Scientist: The target is bacterial thioredoxin, a small redox protein, and its partner is a 79-residue minibinder.

The target sequence: MAKAIEITDANFEEILKSDKPVLVDFWAEWCGPCKMIGPIVEELAGDYEGKAVIGKVDVDSNPAVASALGIRSIPTLMFFKGGQVVDKQVGAVPKAVLSQKLDAVL

The starting binder: GLEGMNKKEKKELIKLIEELAEALEKVVKEGKPVEAFSVARNFHKKFEERFKNDPNYKRYRAVFKEMMEYEMRRFGIIP

Predicted structure:
């Protein structure tokens, strides 16, 4: 079963070069609502195996990515295609909302 | 903003942001906008090296992040 990948300041550029859409979950250990989103993102990694790259960024450990993307609050989920941001979801939302956004960028 | 910084530190941060903007412009003109994220990583390291021991580090970091976001948007790297 596919799992969400760990995205870091060091590998972010490589991840964005994917020919598939990329969904990134920005989180931190201190963020209560982020804990509700984490399992959903893991489910999406399985659901979209082979169709999208699903990953997570710990903003405490990877401040450069968070800074470069203007992450002001967490959880935030960002959707990339062709190396560009194509959608953003701030705050915890149901899985269906994230699935619809992913389907829209496949 | 730059509010809440002394004159010397404000000048240093502005210079760092100007260098960042030049580096971002270069990668965009070369048709390599994804490399902007490596530029951002390098300049975040430069910011840390210059300001990490400052008593007002958190305030200066907040300003640096706002300016980074502004530059990334200005060059079309993020919306």
């Amino acid at each position: 079963m596919a799992k969400a990948i760990e995205i870091t300041d060091a590998n972010f550029e490589e991840i964005l070069k994917s020919d598939k859409p990329v969904l990134v979950d920005f989180w931190a250990e201190w963020c209560g609502p982020c804990k509700m989103i984490g399992p959903i993102v893991e489910e999406l990694a399985g659901d979209y195996e082979g169709k999208a790259v699903i990953g997570k960024v710990d903003v405490d450990s990877n401040p450069a990515v968070a800074s470069a993307l203007g992450i002001r609050s967490i959880p935030t989920l960002m959707f990339f295609k062709g190396g560009q941001v194509v959608d953003k979801q701030v705050g915890a939302v149901p899985k269906a909302v994230l699935s619809q956004k992913l389907d829209a960028v496949l | 903003g730059l509010e809440g910084m002394n004159k010397k530190e404000k000048k240093e941060l502005i210079k760092l942001i100007e260098e960042l903007a030049e580096a971002l412009e270069k990668v965009v003109k070369e048709g390599k906008p994804v490399e902007a994220f490596s530029v951002a990583r390098n300049f975040h390291k430069k910011f840390e090296e210059r300001f990490k021991n400052d008593p007002n580090y958190k305030r200066y970091r907040a300003v640096f992040k706002e300016m980074m976001e502004y530059e990334m948007r200005r060059f079309g790297i993020i919306p």

Where do they meet?

Colleague: At a largely helical patch of the target, including Phe12, Glu13, Leu16, Pro63, Ala64 and Ser67 to Leu69, bordered by loop residues such as Asp9, Arg72 and Gly83. The binder covers it with helices 2 and 3 and its tail. All structures and binding outcomes here are computed, not measured.

Scientist: The first round changes binder His44 to Tyr. Is that a stronger binder?

Colleague: No, it's predicted to be weaker. His44, on helix 2, rests against target Pro63 and Ala64. With tyrosine there is no reliable placement of the binder, so contacts can't tell us why.

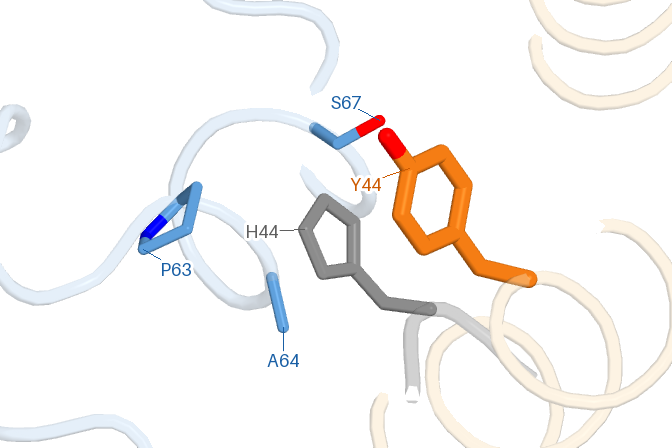
His44 to Tyr, with the old side chain gray, the new one orange, and target Pro63, Ala64 and Ser67 blue. Here and below, any dashes link polar atoms that lie close in one sampled model; only those that persist from model to model count as bonds in the text.

Scientist: Would His44 to Phe compromise the binder's hold?

Colleague: Yes, that's the prediction. Phenylalanine replaces the small polar ring against target Pro63 and Ala64 with a larger, nonpolar one, and the pose is again uncertain. Tyrosine's hydroxyl alone therefore seems unlikely to explain the previous result.

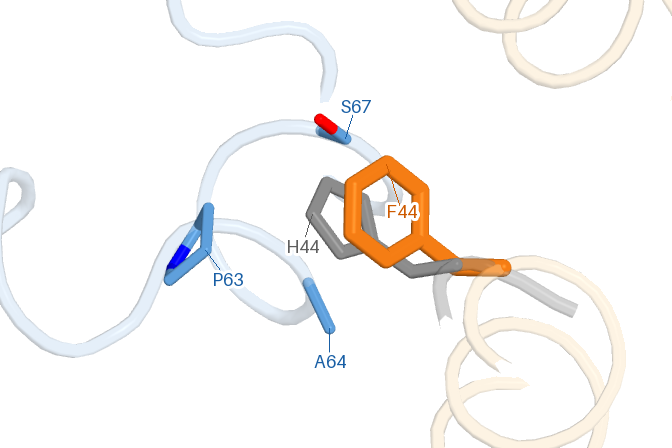
Binder His44 to Phe, near target Pro63, Ala64 and Ser67.

Scientist: In deciding what to keep, should we expect Val34 to Ser to bind worse than the starting design?

Colleague: Yes, worse in the predictions. Binder Val34, on helix 2, contacts target Glu13 and Gly83. Serine is smaller and polar, so it may lose that packing, though the variant has no dependable pose to confirm it.

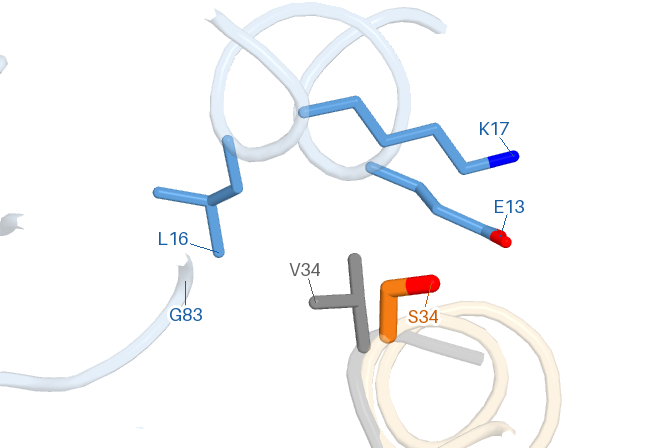
Binder Val34 to Ser, overlaid on the earlier pose, with target Glu13, Leu16, Lys17 and Gly83.

Scientist: Does Ser38 to His make a stronger binder?

Colleague: No, it's predicted to bind about as well. Ser38, on binder helix 2, hydrogen-bonds to target Glu13. The variant sits differently, with histidine against target Pro63, perhaps trading one arrangement for a comparable one. The starting design stays.

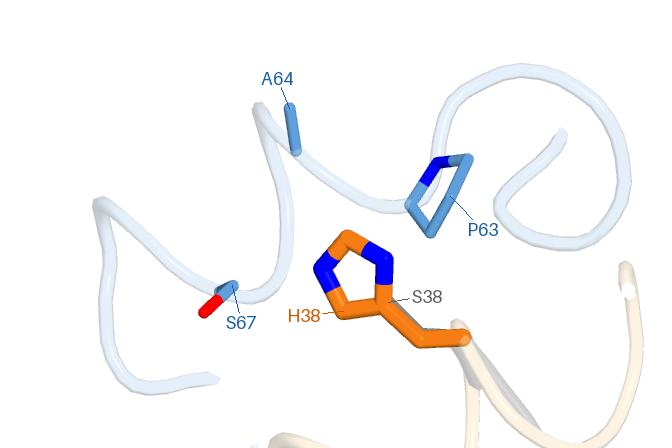
Ser38 to His, with the old binder overlaid on the new pose, near target Pro63, Ala64 and Ser67.

Scientist: Would Arg41 to Ala loosen the hold?

Colleague: Unlikely; the predicted hold tightens, making this the best design so far. Arg41, on binder helix 2, hydrogen-bonds to the backbone of target Asp9 and contacts Asp9, Ala10 and Ala64. Alanine keeps only the packing against Asp9, while binder Met68 gains contact with target Ala68. Removing a long, charged side chain may let the helices settle more comfortably, outweighing the lost bond.

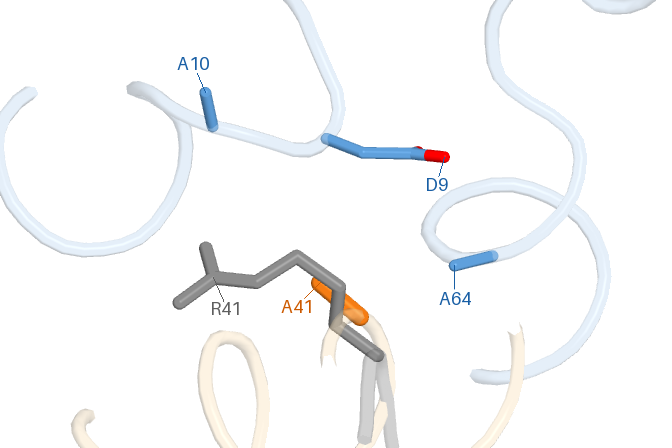
Binder Arg41 to Ala, with target Asp9, Ala10 and Ala64.

Scientist: With Ala41 carried forward, should Met68 to His bind worse?

Colleague: Yes, it's predicted to be far worse. Met68, on binder helix 3, lies against target Ser67 and Ala68, and histidine leaves no convincing pose. A rigid, polar ring probably can't follow that surface as flexible, nonpolar methionine does.

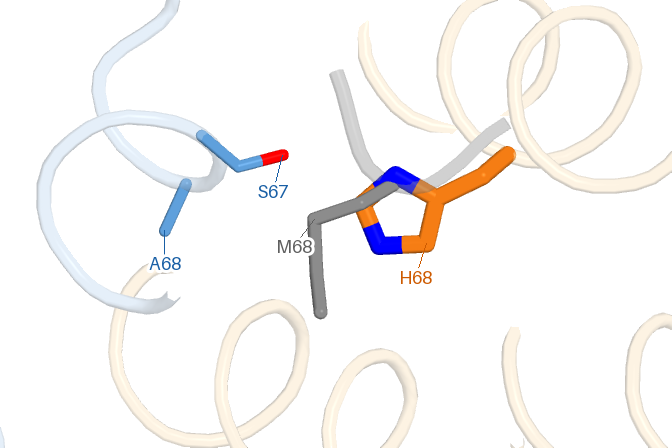
Binder Met68 to His, beside target Ser67 and Ala68.

Scientist: Is the His44 to Met variant a stronger binder?

Colleague: No, its computed binding is much weaker. Histidine's packing against target Pro63 and Ala64 gives way to an uncertain placement. A flexible chain may be a poor replacement for a flat ring here.

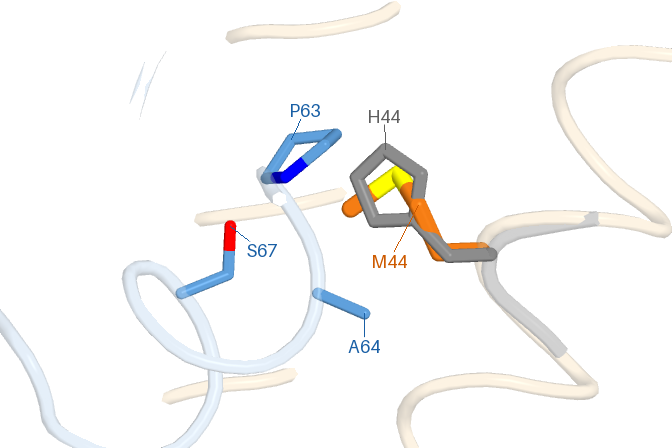
Binder His44 to Met, overlaid on the earlier pose, with target Pro63, Ala64 and Ser67.

Scientist: Would His44 to Tyr, now alongside Ala41, compromise the hold?

Colleague: Unlikely; the hold is predicted to tighten greatly, and this becomes the best design so far. Tyrosine keeps histidine's contacts with target Pro63 and Ala64 and also reaches Ser67. Aromatic faces often pack well against proline.

The same substitution hurts in the first round, and the only difference is binder position 41. Both Arg41 and His44 contact target Ala64 in the starting design, so shortening the arginine plausibly makes room for the larger ring.

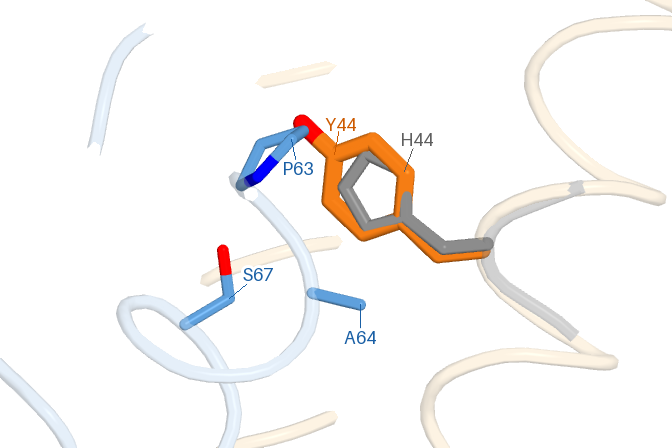
Binder His44 to Tyr, with target Pro63, Ala64 and Ser67.

Scientist: Keeping Ala41 and Tyr44, should we expect worse binding from Ala40 to Trp?

Colleague: Yes, far worse by prediction. Ala40, on binder helix 2, only grazes target Ala64 and Ala68, but light contact needn't mean spare room. Tryptophan yields no trustworthy pose, possibly because its bulk holds the surfaces apart.

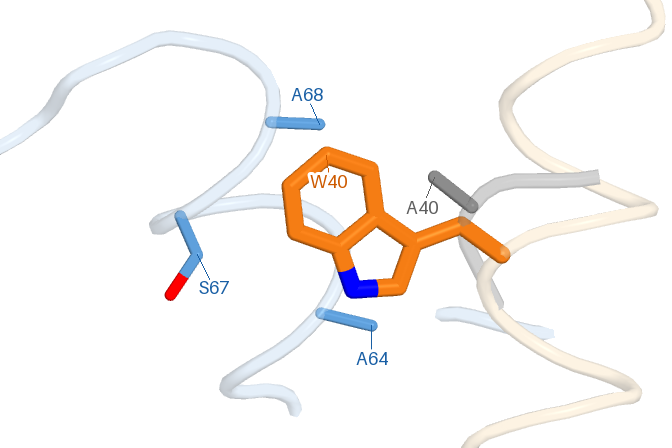
Binder Ala40 to Trp, near target Ala64, Ser67 and Ala68.

Scientist: Does Tyr44 to Gln strengthen binding?

Colleague: No, predicted binding is much weaker. Tyrosine covers target Pro63, Ala64 and Ser67, whereas glutamine makes no consistent target contact and the binder shifts position. Its flexible, polar side chain presumably offers this patch too little packing surface.

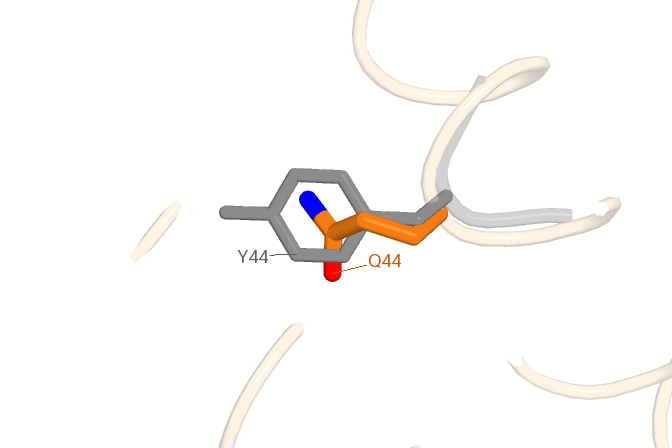
Tyr44 to Gln, with the old binder overlaid on the new pose.

Scientist: Would Tyr44 to Ile weaken the hold?

Colleague: Yes, the modelled hold suffers badly, and no clear pose emerges. Isoleucine is hydrophobic, but its short, branched shape probably can't reproduce the ring's spread over target Pro63, Ala64 and Ser67.

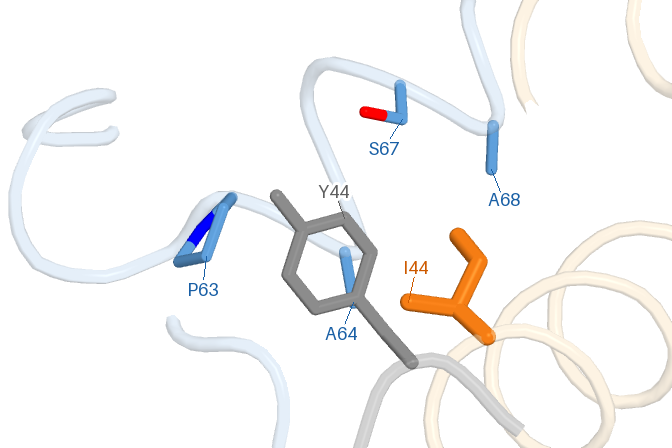
Binder Tyr44 to Ile, with target Pro63, Ala64, Ser67 and Ala68.

Scientist: Should Ala40 to Arg bind worse than the best design so far?

Colleague: Yes, it's expected to be far worse. Alanine's methyl group just brushes target Ala64 and Ala68, and with arginine the binder can't be placed reliably. Crowding is again plausible, and those alanine side chains offer nothing to balance a charge.

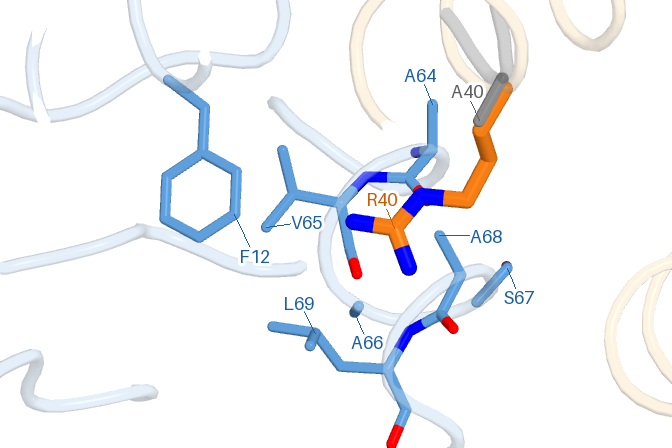
Binder Ala40 to Arg, overlaid on the earlier pose, with target Phe12 and Ala64 through Leu69.

Scientist: Is the Met72 to Phe variant a stronger binder?

Colleague: Yes, it's predicted to be stronger, and becomes the best design so far. At this position on binder helix 3, both side chains contact target Ala68, while binder Tyr44 loses its contact with target Ser67. The contacts don't explain the gain, though a rigid, nonpolar ring may cover alanine's methyl group more snugly.

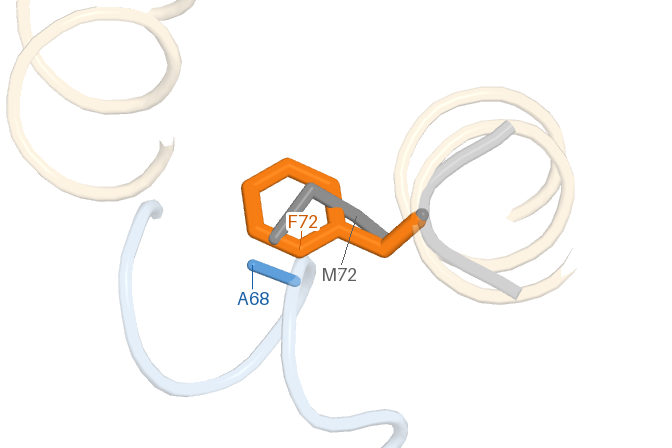
Binder Met72 to Phe, beside target Ala68.

Scientist: From that design, would Phe72 to Tyr compromise the hold?

Colleague: Yes, severely, in the predictions. The ring still meets target Ala68, and binder Val34 and Ala40 even gain contacts with target Lys17 and Ala64, respectively. The loss isn't evident from those contacts. The added hydroxyl may be shielded from water without a hydrogen-bond partner. Phe72 stays.

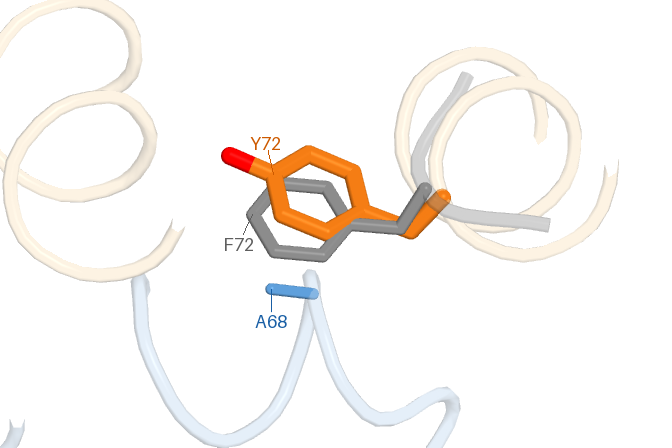
Binder Phe72 to Tyr, beside target Ala68.

Scientist: As we weigh what to keep, should Tyr44 to Arg bind worse?

Colleague: Yes, predicted binding is far worse. The ring against target Pro63 and Ala64 is gone, and the pose becomes doubtful. A long, charged side chain seems poorly matched to those two nonpolar residues.

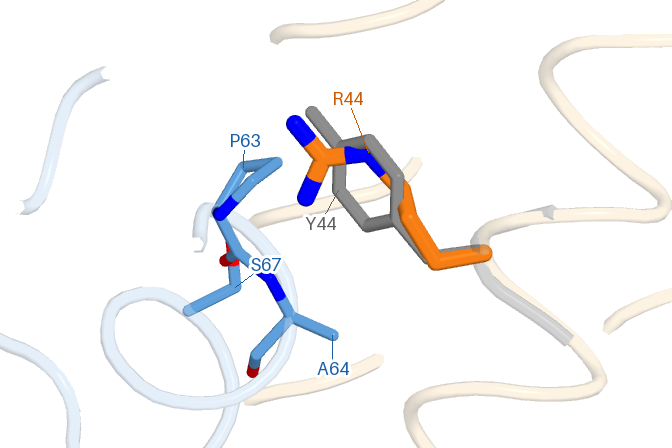
Binder Tyr44 to Arg, overlaid on the earlier pose, with target Pro63, Ala64 and Ser67.

Scientist: Does Val34 to Asp give a stronger binder?

Colleague: No, it's predicted to be much weaker, with no settled pose. In the best design so far, Val34 contacts target Glu13, Leu16 and Gly83. Aspartate would put a negative charge beside both a glutamate and a leucine, so repulsion and lost hydrophobic packing could each contribute.

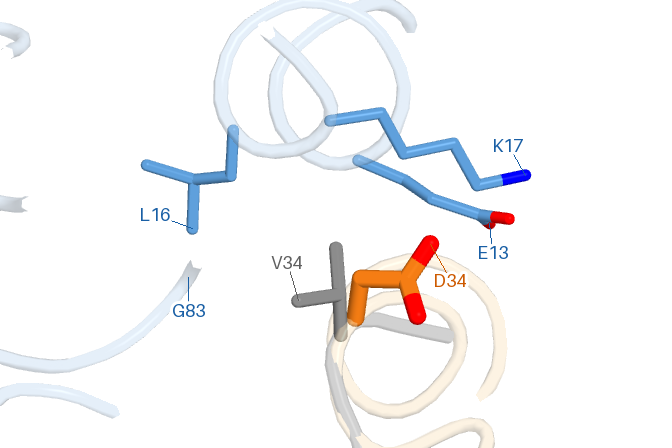
Binder Val34 to Asp, overlaid on the earlier pose, with target Glu13, Leu16, Lys17 and Gly83.

Scientist: Would Tyr44 to Leu loosen the hold?

Colleague: Yes, the computed hold weakens sharply. Leucine still touches target Pro63 and Ala64, but binder Ala41 loses target Asp9, and binder Met68 loses target Ser67. This suggests that tyrosine's shape also helps seat the surrounding interface.

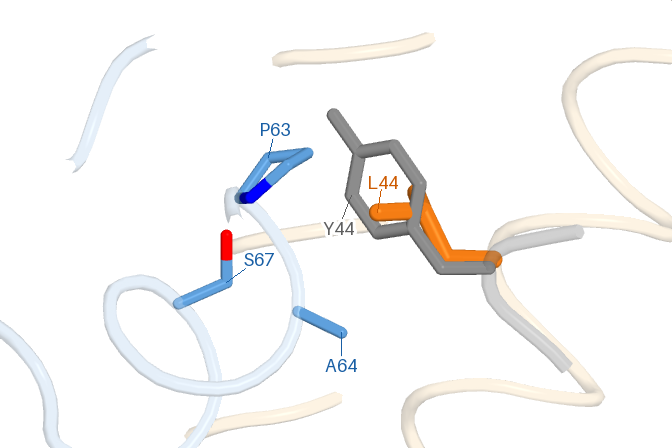
Binder Tyr44 to Leu, near target Pro63, Ala64 and Ser67.

Scientist: Should we expect Ala40 to Leu to bind worse than the best design so far?

Colleague: Yes, far worse is the prediction. Where alanine skims target Ala64 and Ala68, leucine gives no credible pose. Since aromatic, charged and aliphatic replacements all fare badly, size is the likeliest shared problem.

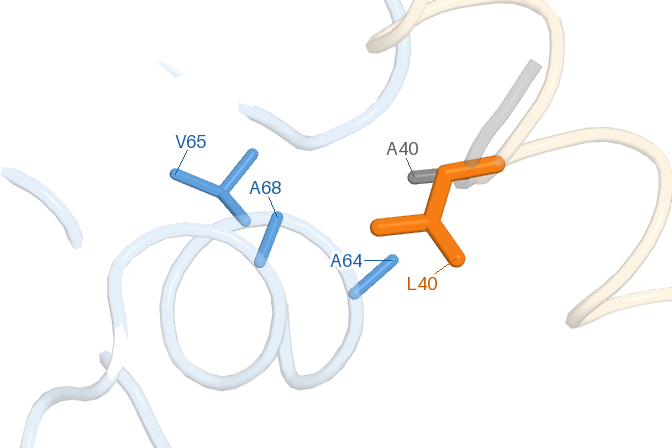
Binder Ala40 to Leu, with target Ala64, Val65 and Ala68.

Scientist: Is the Val34 to Met variant a stronger binder?

Colleague: No, it's predicted to be weaker. Methionine keeps valine's contacts with target Leu16 and Gly83 but exchanges Glu13 for Lys17. Compact valine may fit more closely, with less flexibility to give up on binding, and it stays.

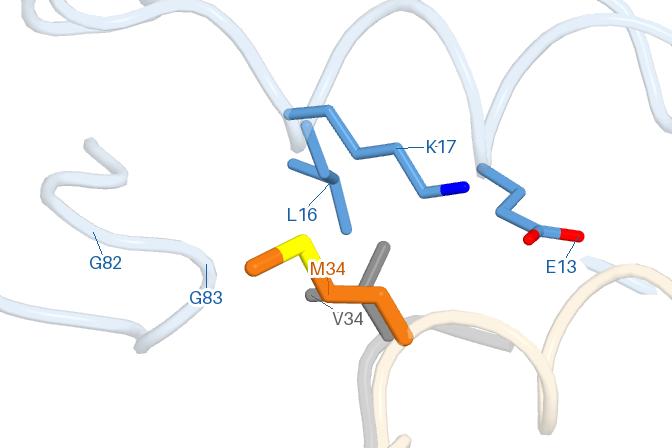
Binder Val34 to Met, with target Glu13, Leu16, Lys17, Gly82 and Gly83.

Scientist: Which design comes out best overall?

Colleague: The one combining Arg41 to Ala, His44 to Tyr and Met72 to Phe. It's predicted to bind far better than the start, with a confidently modelled interface.

Its sequence: GLEGMNKKEKKELIKLIEELAEALEKVVKEGKPVEAFSVAANFYKKFEERFKNDPNYKRYRAVFKEMMEYEFRRFGIIP

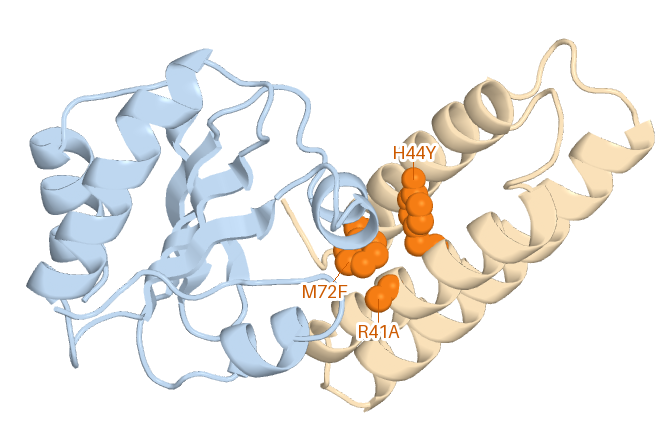
The whole final complex, with the target pale blue, the binder pale orange, and side chains that differ from the start as orange spheres.

Scientist: So what does this target want from a binder?

Colleague: The predictions favor close, largely nonpolar packing. Binder Phe37 sits against target Phe12, Leu16, Ala68 and Leu69, and the tail's Ile78 and Pro79 meet target Leu69 and Val85. Binder Glu69 forms a salt bridge with target Arg72. No round varies these, so their importance is inferred from structure alone. Binder Ser38 hydrogen-bonds to target Glu13, though histidine does about as well in another pose.

On binder helix 2, the predictions favor compact valine at 34, alanine at 40 and 41, and tyrosine at 44 against target Pro63 and Ala64. That tyrosine helps with Ala41 and hurts with Arg41, so the two positions are best judged together. On helix 3, they favor flexible methionine at 68 and nonpolar phenylalanine at 72, both over target Ala68.

They argue against polar, acidic or longer side chains at binder position 34, bulk at 40, nonaromatic replacements at 44, and polar rings at 68 or 72.